Designing a minibinder for a DUF2948 family protein

An aspartate sits in a short helical turn beside a patch of largely hydrophobic strands, placing a negative charge next to a greasy surface. That is the site considered here, on a DUF2948 family protein from Alphaproteobacteria. All structures and binding outcomes below come from computer prediction, not experiment.

Target sequence: MNDRQKLAALDLADLTVLSSLLQDATVLVGDMGYDAEAEQFMLVAARFITEDDHNRRRLMGVNIDGVKRARRYGIDLNRKEDVLSLLSVTFSGMSVDLTFSGDAMLTLETDQIRVFAADLDEGWVTGFQPSHNSD

Starting binder, 91 residues: EEEKGFKSFDDEDDYMLFVLAFVMRRLRRRFDDDDEDIDVGELLDALTEEDVREVVDKYVAYLKARRRGDDDAEDYFRRLRALIRSILRRR

A model of the two together, with the target as the first chain:
Amino acid sequence: MNDRQKLAALDLADLTVLSSLLQDATVLVGDMGYDAEAEQFMLVAARFITEDDHNRRRLMGVNIDGVKRARRYGIDLNRKEDVLSLLSVTFSGMSVDLTFSGDAMLTLETDQIRVFAADLDEGWVTGFQPSHNSD
Amino acid sequence: EEEKGFKSFDDEDDYMLFVLAFVMRRLRRRFDDDDEDIDVGELLDALTEEDVREVVDKYVAYLKARRRGDDDAEDYFRRLRALIRSILRRR
Repeated sequence: MNDRQKLAALDLADLTVLSSLLQDATVLVGDMGYDAEAEQFMLVAARFITEDDHNRRRLMGVNIDGVKRARRYGIDLNRKEDVLSLLSVTFSGMSVDLTFSGDAMLTLETDQIRVFAADLDEGWVTGFQPSHNSD
Repeated sequence: EEEKGFKSFDDEDDYMLFVLAFVMRRLRRRFDDDDEDIDVGELLDALTEEDVREVVDKYVAYLKARRRGDDDAEDYFRRLRALIRSILRRR
């Protein structure tokens, strides 16, 4: 259950799973970026490990593809040290929307769901649980 | 056709290539902000498998130091920059 998570969200059901995985994840403003030429939005989220009683988190890189335009509300991009709490990831048919606490929001205009995420933190997996011992 | 950094997650090599691509995009942005010219293609050609692991590990350490608000967070990035320059010097 502590295995690295990897997910390709290509429809609403996938996105619901991803949204649940990222619920209450923290995102540092300085870890977000939009590349208009690649039509790609990227962020790093510190997500909860649901079976970890020690308030542990794992870093996850998230790519959102096909983003024609990125709009922000309630986020000061110059305050790179600000921490946002991610509440949900939803799709409206015209955008992937990231809703944060404090009425902050990202609207990523796209007509498709192409969200790819993978845990980045192999350091947290250095104490990897018994599945490796049984190999 | 362009794969947006994800491929099948059944293969550990494909997983590590995705993570590397993610890290490299973030590094390129930071070097550009610092007015440091770096050829990402040349770097990717120079990386060994061991280099990839070390680059990813150091980048993750930097991310963690920033999130903790460590006074020495930028020391982690300086060490990563030194590693990258060392890799490029082998060319």

The binder lays helix 1 across the strands, around target M42, V44 and G61, and brings helix 3 alongside the aspartate, target D31. Every swap is in the binder, and each variant is compared with the baseline, the best design up to that point.

1. What happens with E12I and F22M in helix 1, plus R67F in helix 3? Prediction: binding is greatly reduced, and the model cannot place the binder reliably. E12 had paired with target R4, F22 had covered the hydrophobic strands, and R67 had hydrogen-bonded to target T26 and V44 while pairing with D31. Two charges and a central ring go at once, so no single swap can be blamed.

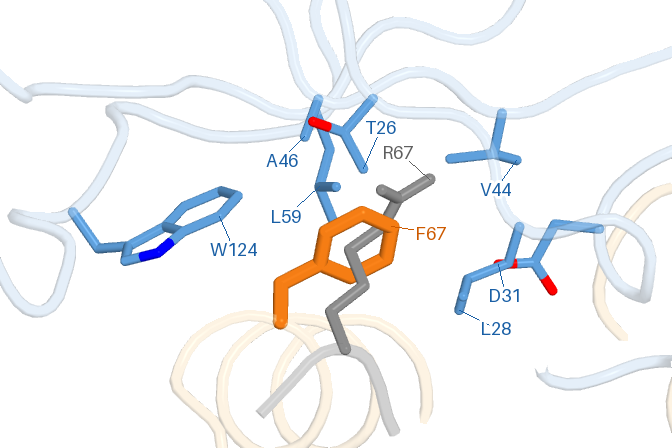
R67F near target T26, D31 and V44, with the old side chain gray, the new one orange and target residues blue. Dashes in these pictures mark polar contacts in a single prediction; the discussion ignores those that don't recur across predictions.

2. How does V56S in helix 3 fare? Prediction: the variant is less likely to bind, by the model. Valine only grazed target L120, and serine makes no lasting contact. Serine is more polar and may support the helix's packing less well, though the contacts alone say little.

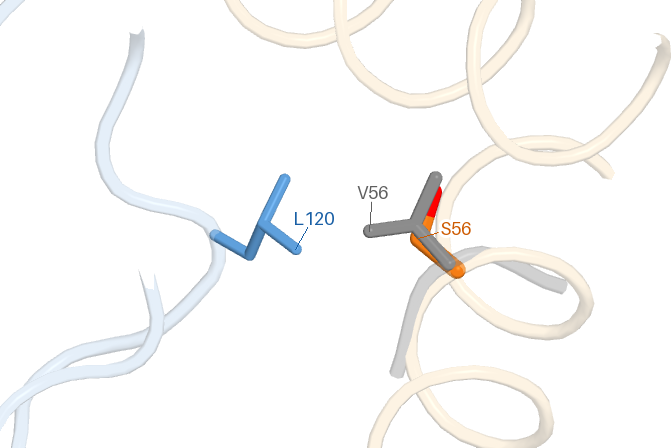
V56S beside target L120.

3. What does R67K do by itself? Prediction: binding is sharply reduced, with no dependable docked structure. Lysine keeps the positive charge, but arginine's flat guanidinium group can donate hydrogen bonds in several directions. Reaching target T26, the V44 backbone and D31 together probably takes that shape.

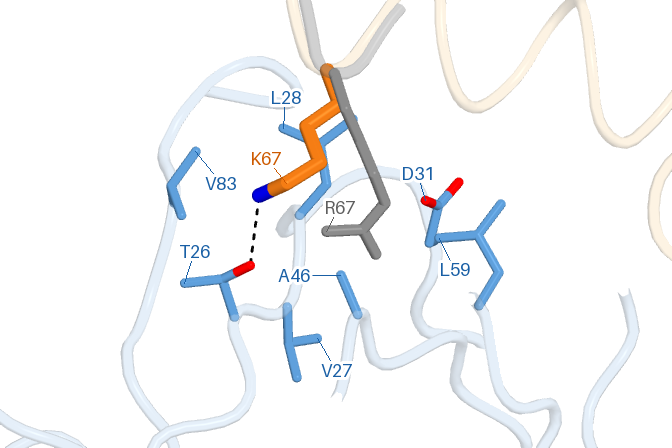
R67K among target T26, L28, D31 and L59.

4. What about S8T, at the start of helix 1? Prediction: binding is improved, and this becomes the baseline. Serine had no regular partner, and threonine just brushes target R4. Elsewhere, binder E2 and K4 gain salt bridges to target R114 and D11, so the extra methyl may act indirectly by repositioning the N-terminal loop.

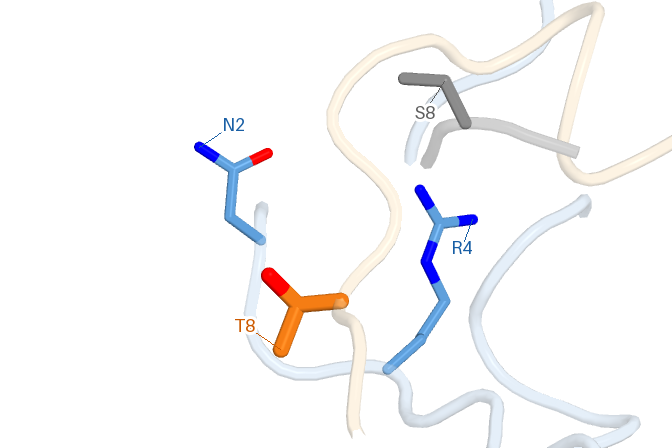
S8T near target N2 and R4, with the old binder laid onto the new pose.

5. Where do E3Q, F18L and R66V lead? Prediction: by the model, the variant is far less likely to bind, and its placement is uncertain. E3 hardly met the target, but F18 lay against target K6 and A118, and R66 bonded to target G30 and D31. Lost aromatic surface or lost polar bonds could be responsible; this variant cannot separate them.

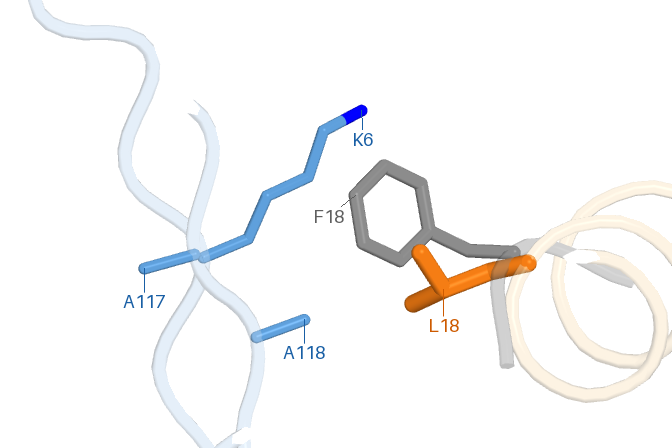
F18L near target K6 and A118, with the variant laid onto the earlier pose.

6. What comes of E2A, Y15F and F22L? Prediction: binding is heavily reduced, and no trustworthy pose emerges. E2 had paired with target R114, Y15 had hydrogen-bonded to the backbone of target D119 and L120, and F22 had spanned target M42, V44, G61 and L120. Removing a charge, a hydroxyl and a ring could each contribute.

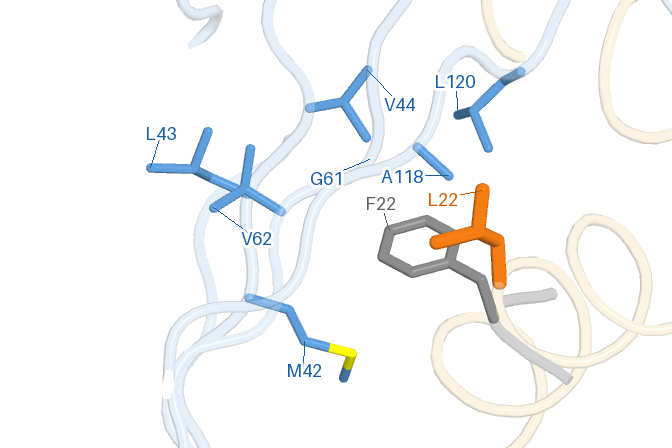
F22L near target M42, V44 and L120, with the variant laid onto the earlier pose.

7. How do F6I, F9V and E12D play out near the N-terminus? Prediction: this variant is more likely to bind, by the model, and all three swaps carry forward. I6 keeps phenylalanine's neighbors, target Q5 and L7, and adds V17 and L21. V9 gains a backbone hydrogen bond to target R4, while D12 switches the salt bridge from target R4 to K6. Smaller side chains may let this segment settle closer.

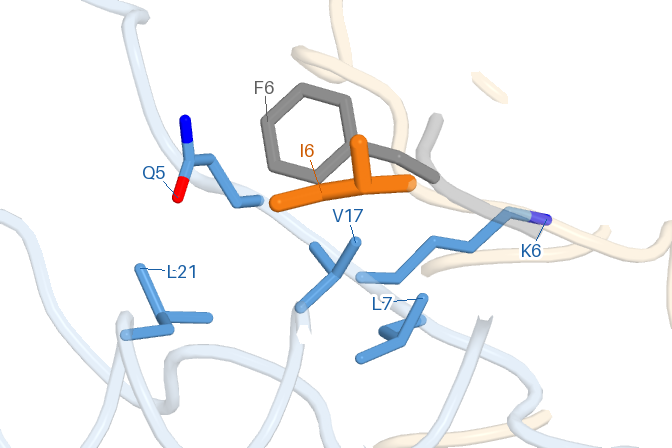
F6I among target Q5, L7, V17 and L21.

8. What is the effect of V19M in helix 1? Prediction: binding is greatly reduced. Methionine touches target L120 just as valine did, but the binder shifts, and its N-terminal loop loses a salt bridge to target D11 and rearranges its backbone bonds. The longer side chain plausibly does not fit without moving the helix.

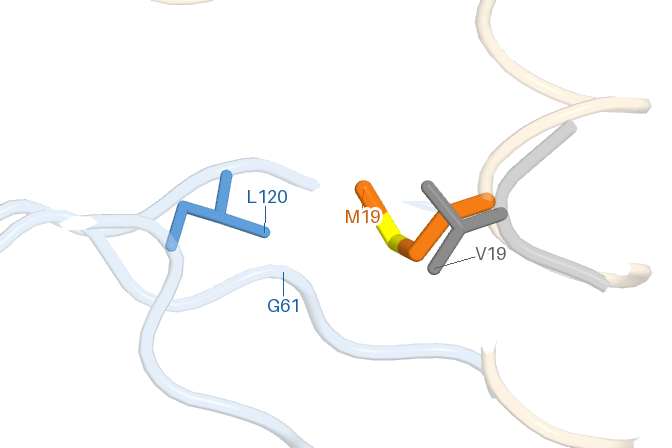
V19M near target G61 and L120, with the old binder laid onto the new pose.

9. What follows from E3Q, L63F and R67N? Prediction: the model finds binding much less likely and settles on no reliable arrangement. E3 was peripheral, whereas L63 nestled against target V44 and L59. Phenylalanine may crowd that spot, and neutral asparagine is probably too short to rebuild R67's bonds to target T26, V44 and D31.

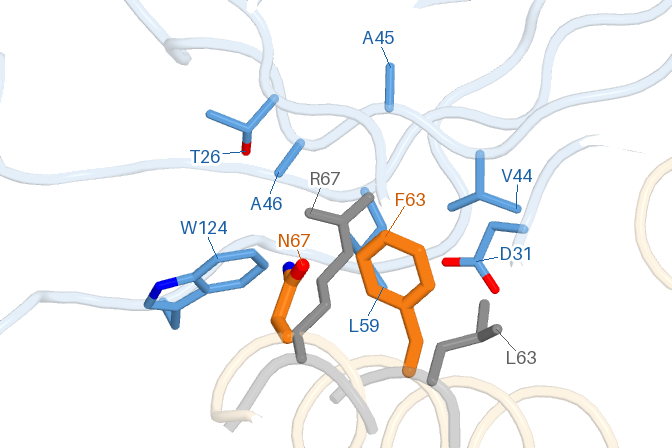
R67N and L63F near target D31, V44 and L59, with the variant laid onto the earlier pose.

10. What if V19F and F22V trade side chains, alongside K64R? Prediction: binding is reduced. F19 reaches target M42, G61, N63 and L120, while V22 retains only M42, and R64 preserves the salt bridge to target D121. The binder shifts and loses N-terminal contacts, suggesting that a ring one turn away is an imperfect substitute.

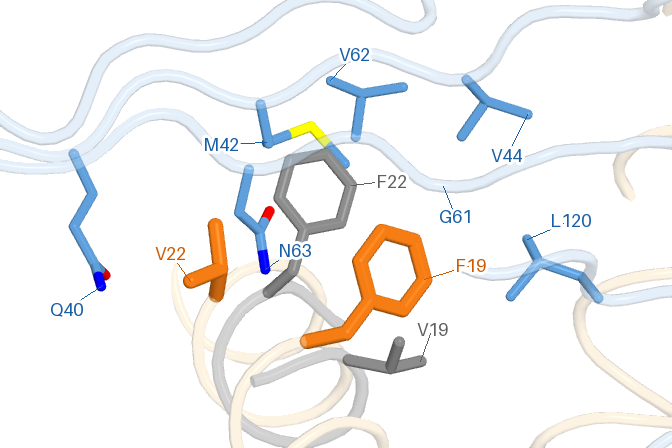
F22V and V19F near target M42, G61 and L120, with the old binder laid onto the new pose.

11. How does the design respond to I6R, R25S and R29V? Prediction: binding is improved, giving a new baseline. R6 gives up isoleucine's contacts, and S25 keeps arginine's hydrogen bond to target Q40. V29 trades contacts with target G33 and Y34 for a seat against D35 and M42. Compact residues may suit this end of helix 1, though no swap earns the credit alone.

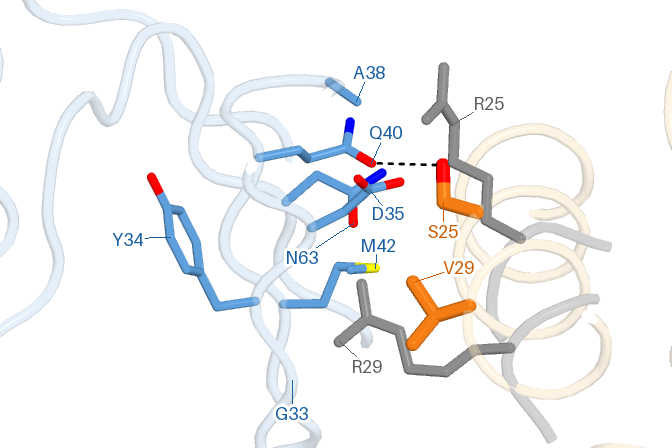
R25S and R29V near target D35, Q40 and M42.

12. What do F18M, R53L and D57E change? Prediction: binding is essentially unchanged, so the baseline stays. Positions 53 and 57 have no persistent target contact before or after. M18 keeps target A118 but loses K6, A8 and F116, which suggests the ring is dispensable here, unless the other swaps compensate.

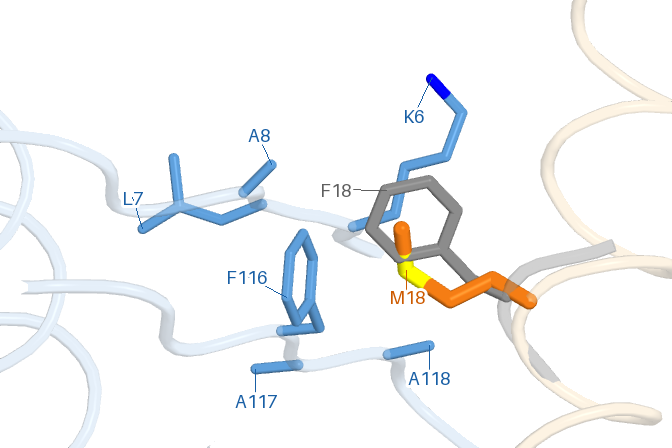
F18M near target K6, A8, F116 and A118.

13. What about A21L, L63H and R67V together? Prediction: the variant is much less likely to bind, by the model, which cannot dock it convincingly. A21 had only skimmed target N63. Histidine brings polarity where L63 met target V44 and L59, and valine's side chain cannot supply R67's hydrogen bonds to target T26. Either loss could matter, as could the added bulk at 21.

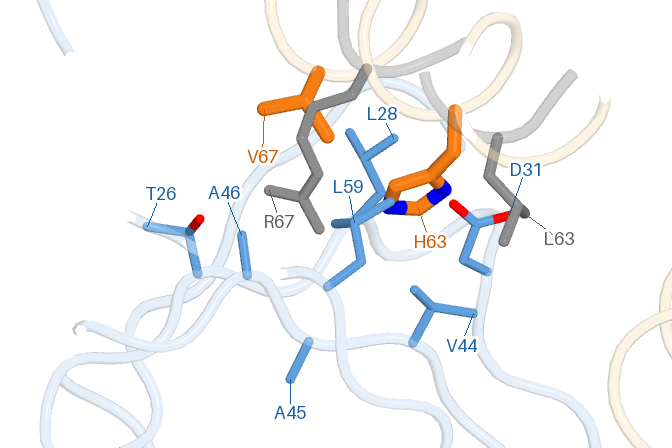
L63H and R67V near target T26, V44 and L59.

14. How do Y15W, S25V and R67A fare? Prediction: binding is strongly reduced. W15 still bonds to the target D119 backbone, but V25 exchanges the target Q40 hydrogen bond for contact with G33 and M42, and A67 leaves target T26 for W124. The binder moves, taking V19 and F22 off target L120, perhaps because its polar anchors are gone.

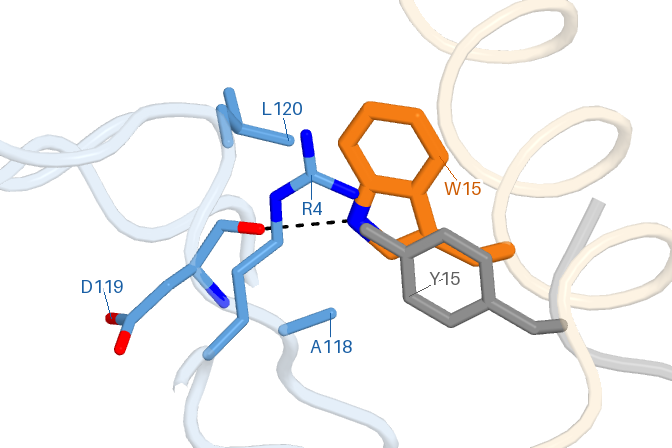
Y15W near target R4, D119 and L120, with the old binder laid onto the new pose.

15. What does R28N do in helix 1? Prediction: the model rates binding as far less likely. Arginine lightly touched target D35 and Q40; asparagine holds neither, and binder V29 loses target D35 and M42. So slight a contact hardly explains so large a drop, but a positive charge near D35 may help position the helix.

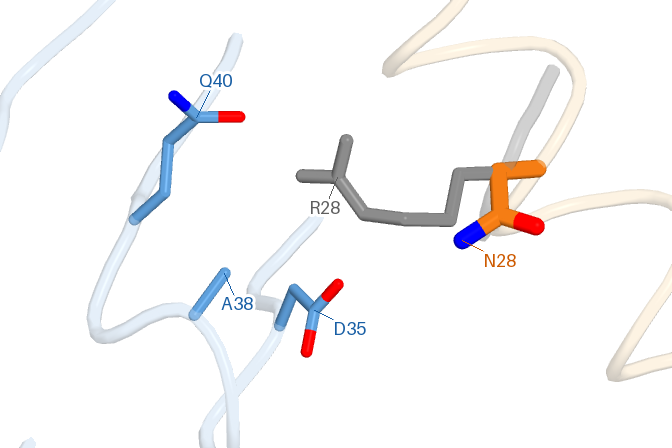
R28N near target D35, A38 and Q40.

16. What results from F22V, D57N and L63E? Prediction: binding is greatly reduced. Of the five target residues under F22, valine keeps only G61, while position 57 stays out of contact. E63 abandons target V44 and L59 and sits near the like-charged D31. Lost hydrophobic cover and repulsion are both plausible causes.

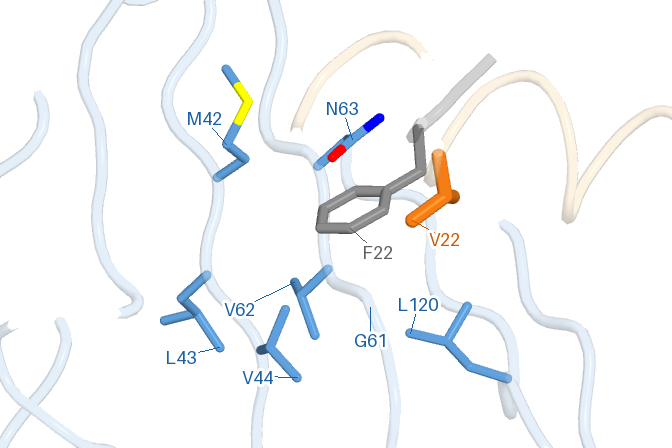
F22V near target V44, G61 and L120.

17. What happens with R28K and R66T? Prediction: binding is improved, and both swaps are kept. K28 turns a glancing contact into a salt bridge with target D35. T66 gives up arginine's bonds to target G30 and D31, while binder R26 picks up the G30 backbone. The new charge pair may drive the gain, but neither swap is tested alone.

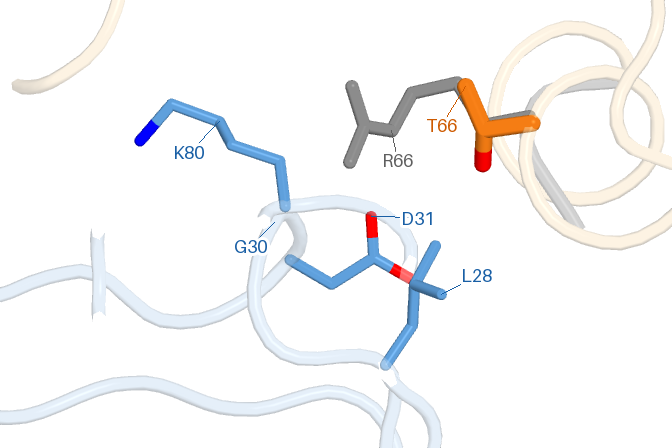
R66T near target L28, G30 and D31.

Variant 17 is the best design overall, with a confidently modelled interface and predicted binding greatly improved over the start. It carries F6R, S8T, F9V, E12D, R25S, R28K, R29V and R66T.

Final binder: EEEKGRKTVDDDDDYMLFVLAFVMSRLKVRFDDDDEDIDVGELLDALTEEDVREVVDKYVAYLKATRRGDDDAEDYFRRLRALIRSILRRR

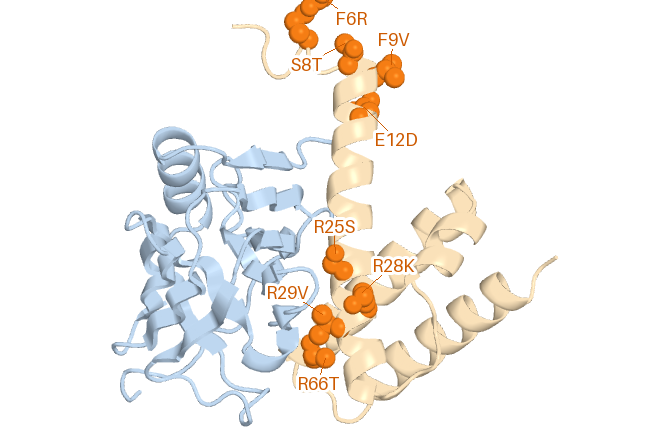
The final complex, with the target pale blue, the binder pale orange and side chains that differ from the start as orange spheres.

The predictions favor a hydrophobic center ringed by well-placed polar groups. At the center, binder F22 spreads over target M42, V44, G61 and L120, compact V19 meets L120, and L63 covers V44 and L59. Every variant altering 22 or 63 fares worse, though always with other swaps present. F18 adds cover near target F116 but appears more flexible in its requirements.

At the rim, the clearest preference is arginine at 67, bonding to target T26, V44 and D31; position 66 can do without one. The favored design also has a positive charge at 28 facing target D35, small S25 and V29 beside target Q40 and M42, Y15 bonded to target R4 and D119, and K64 paired with target D121. The predictions argue against replacing R67, even with lysine, enlarging V19, or putting asparagine at 28 or serine at 56. More tentatively, they disfavor shrinking F22 and placing an acid at 63, next to target D31.